Designing a minibinder against a DUF2808 domain-containing protein

The target is a DUF2808 domain-containing protein from Cyanobacteriota.

Target sequence: MFNQSLVLAVAASGVMALAPQTAAQAQQCTPLEVVSSNQTSITKTVDVPEGLASLLPGVSTNWDTDFVVPSNANFSQYQAHIVSEDGGSNLDIDMYLKYPDQTADRSYTGQSVVLEPGETLLLEGTARSDSDPYQVNLRIGGLEAEGVTYTATVYGCN

Starting binder: QILWGEFQMDFDETLKKIDETAKESKTPEELIEKLIKEFGVKDKEELKDNDDVNFILGDDFFN

Predicted complex (target, then binder):
Amino acid sequence: MFNQSLVLAVAASGVMALAPQTAAQAQQCTPLEVVSSNQTSITKTVDVPEGLASLLPGVSTNWDTDFVVPSNANFSQYQAHIVSEDGGSNLDIDMYLKYPDQTADRSYTGQSVVLEPGETLLLEGTARSDSDPYQVNLRIGGLEAEGVTYTATVYGCN
Amino acid sequence: QILWGEFQMDFDETLKKIDETAKESKTPEELIEKLIKEFGVKDKEELKDNDDVNFILGDDFFN
């Protein structure tokens, strides 16, 4: 009783495997809502514009997604997690931090990106020291990426 | 630092131009030649310097 089971439970403090072995405090991350939605995750299939429908006023490609940054959240870093269950290639990906003065910073750019099935791509962006973004934009597309389906989530972290 | 409102409009317009031109092109080389003329740039390298064009077409396209 006292011997092997307890020792295994303590060595299964392979708890070690669970996390704690090297880290300072883990980052505290909060998922952001998609603009005009209550969802914190969005699944899209890259759609290349065709014909006159793409010329109508206010009609644009589905390549842009904006995520809401709550007022006074004071996040220091933003993380985008992009995954494609079926995989995809030739994705062009930009991430922007949008600020109240109507400017933005491009925190990531990648071209001809490949996602293996189920692979999560992690993008990071750092806020300005003197201003907080009000939105994060993910631009995911490219003409050769038509039909790629992906799921994106953005987090604000401290 | 980018002025987002104008940047967004320029991107959407550039995408429409490229898409329309691509529908009239049979090869990547033909598309590049037409875009060089349409954007009024000197060559493929100057075309690639346009960030919107580069995003829409991708690095592999310019090879």

Every structure and effect on binding described here is a computer prediction, not a measurement.

Variant 1. Do you think D12N/E20K pushes the predicted affinity up or down? Result: Down. In the binder's first helix, D12 lies near the like-charged target D64, and E20 grazes target L55. Removing that repulsion might seem helpful, but the variant cannot be placed reliably on the target, and the old contacts do not explain why.

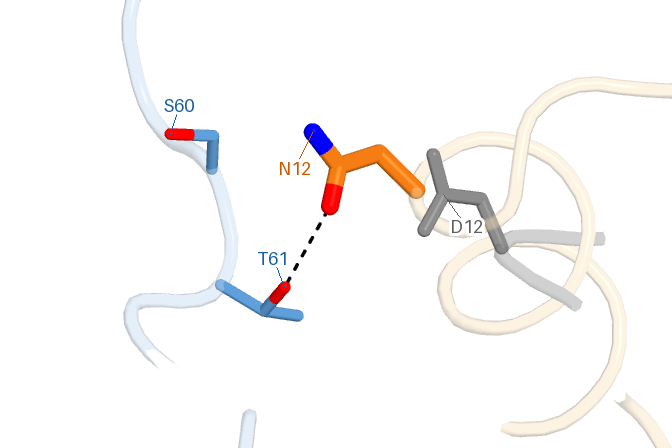
D12N near target S60 and T61, with the old side chain in gray, the new one in orange and target residues in blue. In every panel, a dashed line is a polar contact in that particular model; the discussion ignores those that don't recur across predictions.

Variant 2. Is F55M/L57Y predicted to bind less well than the best design so far, still the starting one? Result: Yes, much less well. Binder F55, in the fourth helix, nestles among target W63, D92, I93, D94, R139, I140 and G141, while binder L57 only brushes the surface. No dependable binding position emerges. Flexible methionine may fill this pocket poorly compared with a flat ring, though L57Y could also contribute.

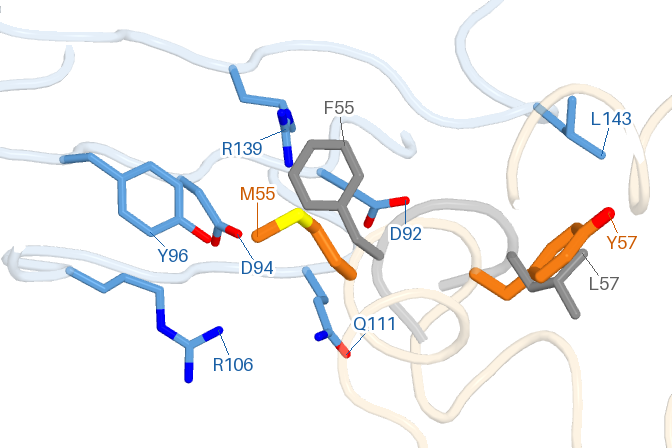
F55M/L57Y laid onto the earlier design's pose, near target D92, D94, R139 and L143.

Variant 3. How would I2N/F7H/F55Y change the binder's modelled engagement with the target? Result: It weakens engagement greatly. Binder I2, in the opening loop, and F7, in the first helix, both rest against target Y96. The substitutions make both more polar and add a hydroxyl to the pocket ring. Any of them could account for the now uncertain placement.

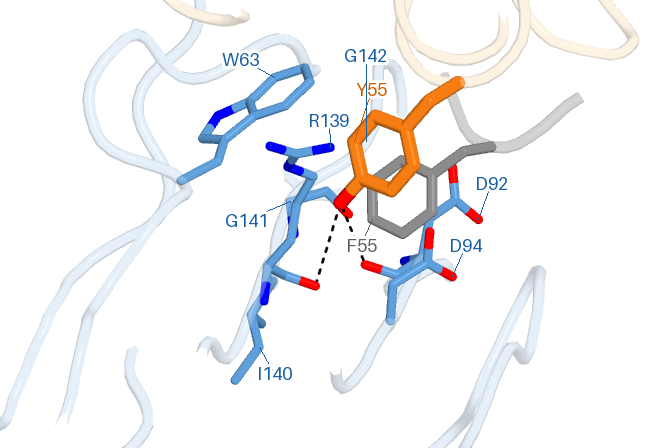
F55Y with target W63, D92, D94 and R139.

Variant 4. Where does K16T/F55Y belong: predicted stronger binder, weaker binder, or no change? Result: Weaker binder. Binder K16 lies against target L55, which the shorter threonine may not reach. The binding position is again unresolved. Both variants with F55Y lose ground, suggesting that the pocket accommodates a hydroxyl poorly, although neither tests it alone.

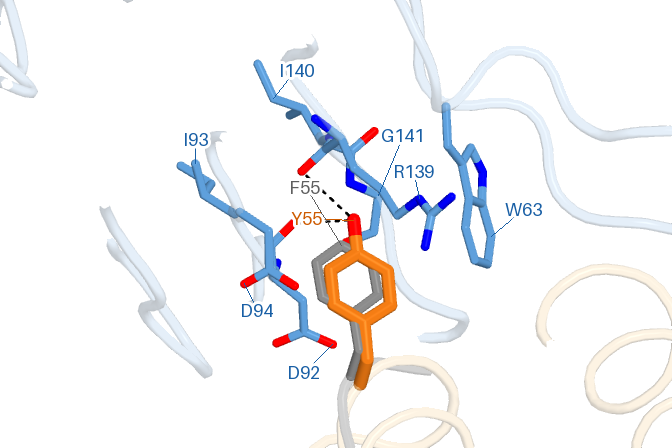
F55Y among target W63, I93, R139 and G141.

Variant 5. Would L15Y/N54R/D60L be expected to strengthen the binder's grip? Result: Yes, it strengthens predicted binding. In the first helix, binder Y15 keeps leucine's contacts with target P49, T61 and W63, reaches S54 and L143, and hydrogen-bonds to the P49 backbone. In the fourth helix, binder R54 trades a hydrogen bond to target Q111 for one to T109 and a salt bridge with D94, despite the positive R106 nearby. Binder L60, in the closing loop, just skims target E144. The new ring and salt bridge are both plausible causes, and all three substitutions are carried forward.

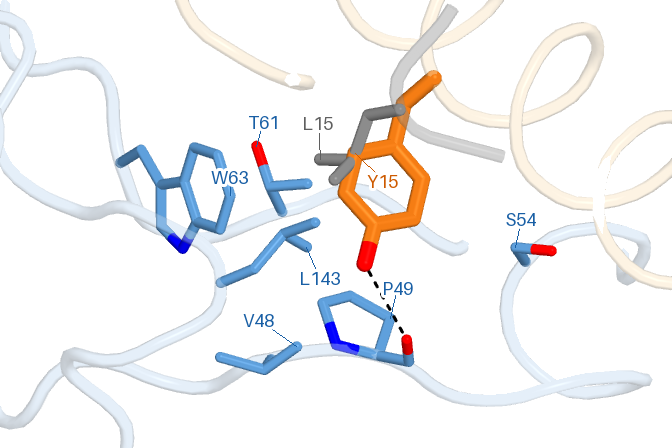
L15Y beside target P49, S54, T61, W63 and L143.

Variant 6. Is predicted binding worse or better with Q1R/D51E/R54E? Result: Worse. Binder R1 loses glutamine's hydrogen bond to target T103 and puts a positive charge by target R128. Binder E51 preserves the salt bridge with target R106, but E54 gives up arginine's bonds to target D94 and T109, and the binder shifts. Poorly matched charges at positions 1 and 54 are a likely explanation.

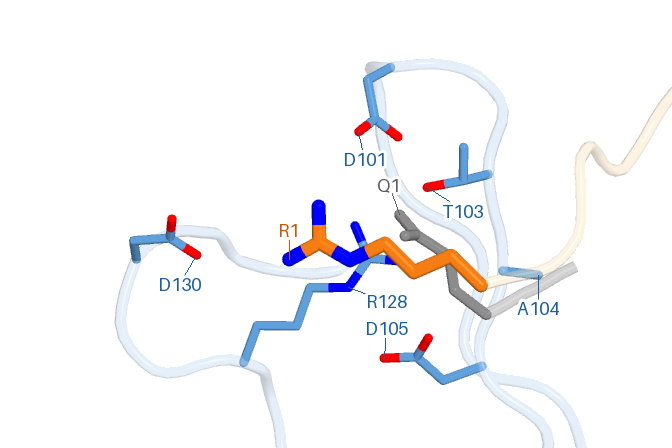
Q1R near target T103, A104, D105 and R128.

Variant 7. In your view, does M9K/D19Q move the computed affinity up or down? Result: Neither direction, it seems. Binder position 9 makes no lasting contact with either side chain. Further along the first helix, Q19 replaces aspartate's hydrogen bond to target S54 with light touches around target P49 and E50, so that bond appears dispensable. Variant 5 remains the best design so far.

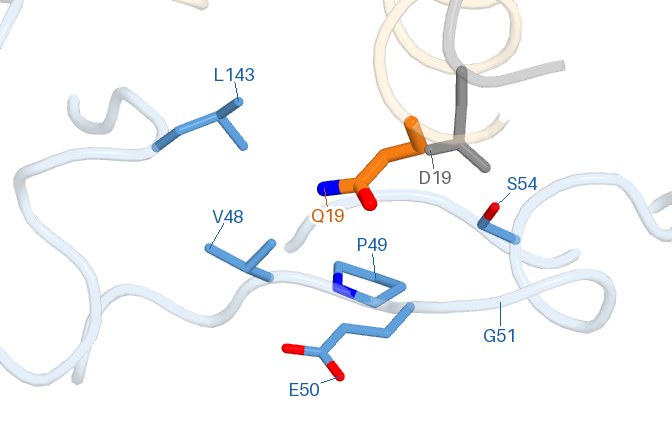
D19Q beside target P49, E50, G51 and S54.

Variant 8. Should we expect I2T/Y15E/L60Y to bind less well than the best design so far? Result: Yes, far less well, with no trustworthy placement predicted. Binder I2 had rested on target Y96 and A104, Y15 had covered the patch around target P49 and W63, and L60 was marginal. Glutamate probably suits that largely nonpolar patch badly, and threonine offers Y96 less hydrophobic surface.

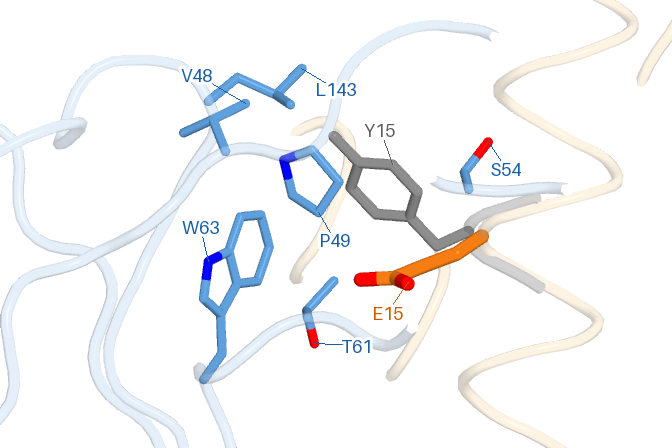
Y15E laid onto the earlier design's pose, near target P49, T61 and W63.

Variant 9. What would E6D/D52E/I56V do to predicted engagement? Result: It weakens engagement sharply. Binder D52, in the fourth helix, forms a salt bridge with target R139, while binder E6 and I56 only brush target Q102 and L143, respectively. Each substitution conserves chemistry and merely alters length, yet the modelled complex becomes unreliable. The contacts offer no clear explanation.

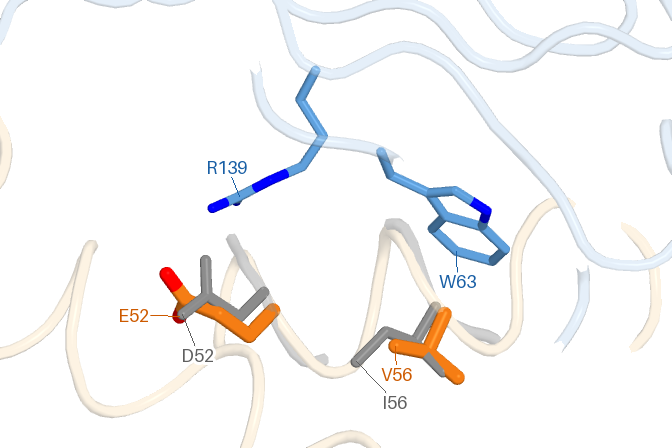
I56V and D52E with target W63 and R139.

Variant 10. Would you file E6A/Y15K/K16E as a predicted stronger binder, a weaker one, or no change? Result: A much weaker binder, with no settled position. Binder E6 had little contact to lose. Lysine, however, removes the Y15 ring from target P49 and W63, and glutamate replaces the K16 chain lying along target L55. As in variant 8, a charge at binder position 15 may be costly.

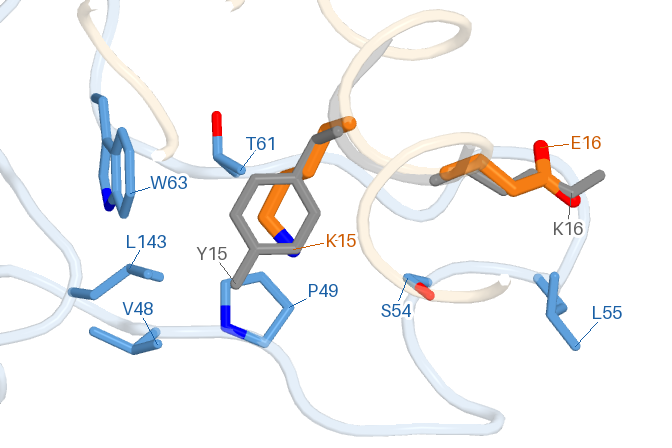
Y15K/K16E laid onto the earlier design's pose, near target P49, L55 and W63.

Variant 11. Would I2V/E20K/F55I tighten the modelled grip? Result: No, it weakens the grip greatly, and the docking becomes uncertain. Valine shortens the binder side chain against target Y96, lysine reverses the charge beside target L55, and isoleucine replaces the ring between target W63 and R139. Being hydrophobic may not be enough for that pocket, though the three effects cannot be separated.

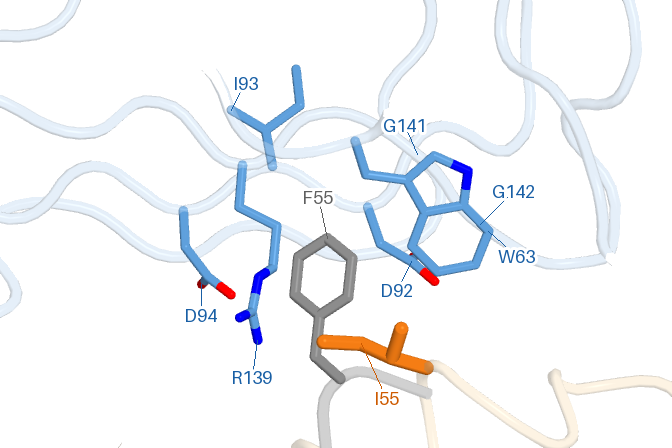
F55I among target W63, D92, D94 and R139.

Variant 12. With F7Y/D52H, is binding expected to be worse or better? Result: Better. Binder F7 has been lying against target Q102 in the best design so far, whereas Y7 rests on target Y96 and hydrogen-bonds to it. Binder H52 gives up the salt bridge with target R139, which now hydrogen-bonds to binder Q8, and binder I56 regains a backbone hydrogen bond with target L143. The tyrosine and these adjustments may outweigh the lost charge pair. Both substitutions are kept.

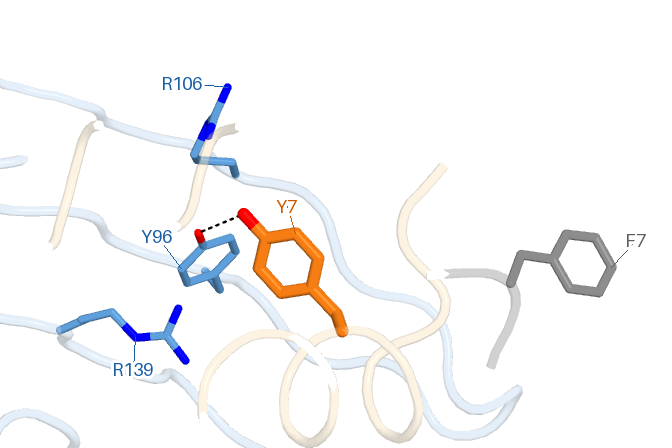
F7Y with target Y96, R106 and R139, the old binder laid onto the new pose.

Variant 13. Which way would you say F55E/D59L sends the predicted affinity? Result: Far down. Binder D59, in the closing loop, had leaned on target Q111, and F55 had filled the pocket. The variant has no credible placement. Glutamate removes the ring and brings a negative charge toward target D92 and D94, probably a poor exchange even with R139 nearby, although D59L may share the blame.

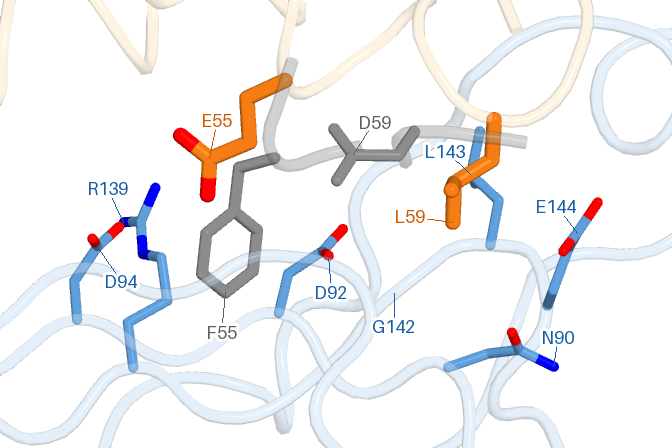
F55E/D59L near target D92, D94, R139 and L143.

Variant 14. Does the prediction have D19Q/E20V/K48R binding less well than the best design so far? Result: No, it binds far better. Binder Q19 exchanges a hydrogen bond to the target G51 backbone for contact with E50. Binder V20 settles against target L55, where glutamate had no lasting contact in the preceding best design. Position 48, in the third helix, stays clear of the target, while binder D59 gains a hydrogen bond to target S112. Since D19Q made little difference alongside M9K, the nonpolar pairing of valine and leucine is an attractive but unproven explanation. All three are carried forward.

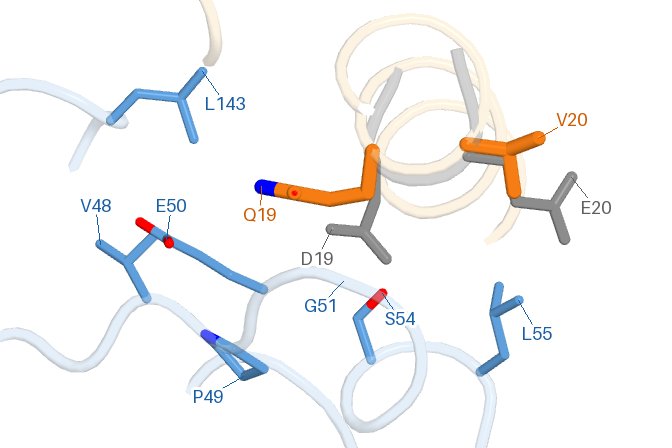
D19Q and E20V near target P49, E50, G51 and L55.

Variant 15. How does computed engagement respond to D51T/L57Y/L60F? Result: It weakens greatly. Threonine cannot keep binder D51's salt bridge with target R106, and bulkier rings replace binder L57 and L60 near target L143 and E144. With no reliable structure of the complex, lost charge pairing and crowding both remain possible causes.

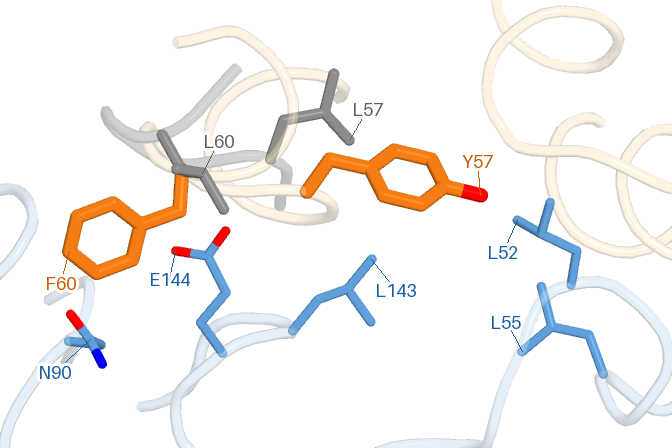
L60F and L57Y with target N90, L143 and E144.

Variant 16. Stronger binder, weaker binder, or no change: which is predicted for L3N/Y15A/Q19D? Result: Weaker binder. Binder position 3 is peripheral before and after. Binder A15 loses tyrosine's hydrogen bond and its contacts with target P49, T61 and W63. Binder position 19 moves from target E50 to L52, and V20 parts from target L55. Alanine is probably too small to anchor this stretch of helix.

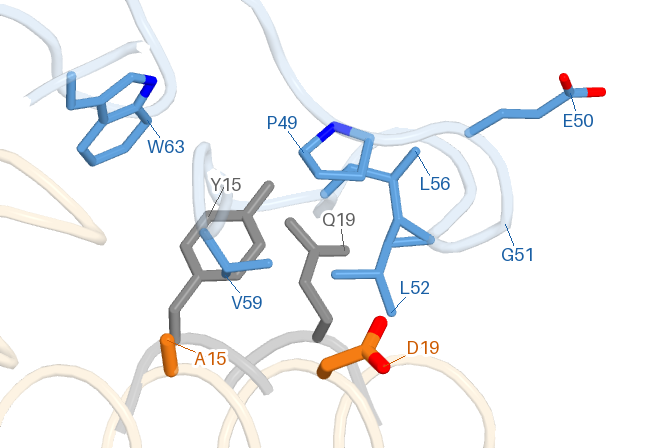
Q19D and Y15A near target P49, E50, L52 and W63.

Variant 17. Is Q1W/Y15W/I56M likely to strengthen the predicted hold on the target? Result: No, it weakens the hold severely and leaves the placement in doubt. Binder Q1 had only light contacts, I56 lay against target L143, and Y15 bonded to the target P49 backbone. Tryptophan is bulkier than tyrosine and lacks its hydroxyl, so it may fit poorly, though either other substitution could matter too.

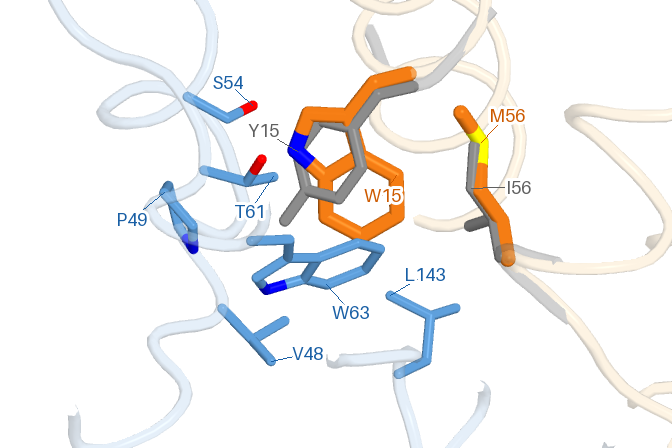
Y15W and I56M laid onto the earlier design's pose, near target P49, W63 and L143.

Variant 18. Does I2F/D51E/L60H make modelled binding worse or better? Result: Neither; it is about unchanged. Binder F2 keeps the contacts with target Y96 and A104, including the backbone hydrogen bond, and reaches D105. Binder E51 retains the salt bridge to target R106, and H60 adds a hydrogen bond to target E144. Preserving the existing interactions may explain the tolerance, but the extra ones bring no clear gain, and the substitutions are not kept.

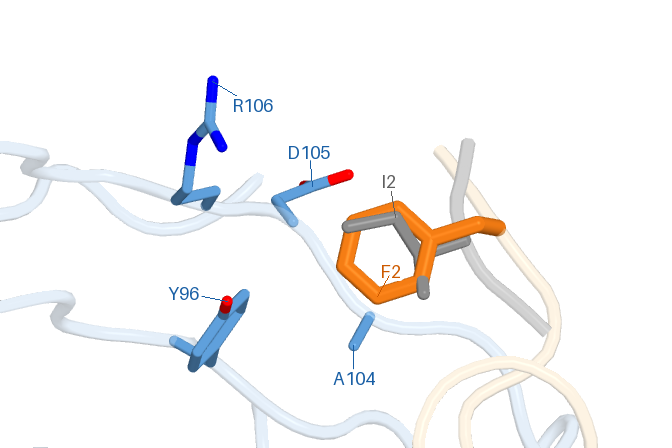
I2F beside target Y96, A104, D105 and R106.

The best design overall is variant 14, predicted to bind far better than the start. It carries F7Y/L15Y/D19Q/E20V/K48R/D52H/N54R/D60L.

Final binder: QILWGEYQMDFDETYKKIQVTAKESKTPEELIEKLIKEFGVKDKEELRDNDHVRFILGDLFFN

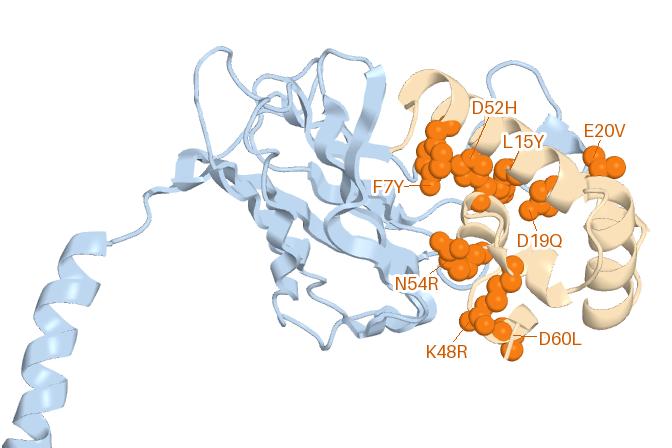
The final complex, with the target in pale blue, the binder in pale orange and side chains that differ from the start as orange spheres.

What does this target want from a binder? The predictions favor phenylalanine at binder position 55, in the pocket by target W63 and R139, and tyrosine at 15, covering target P49, T61 and W63. Around target Y96 they favor isoleucine or phenylalanine at binder position 2 and tyrosine at 7. Binder W4 and F11 also carry the modelled interface, although neither is ever substituted.

Around these anchors, the favored designs set binder K16 and V20 against target L55, I56 against target L143, and an acidic residue at 51 opposite target R106. Arginine is favored at binder position 54, though its salt bridge to target D94 is absent from the final model.

The predictions argue against replacing binder F55, putting a charged, tiny or oversized side chain at 15, using smaller or polar residues at 2, and placing lysine at 20 or tyrosine at 57. Because substitutions always come in groups, these preferences are inferences, firmest at positions 15 and 55, where the pattern recurs most often.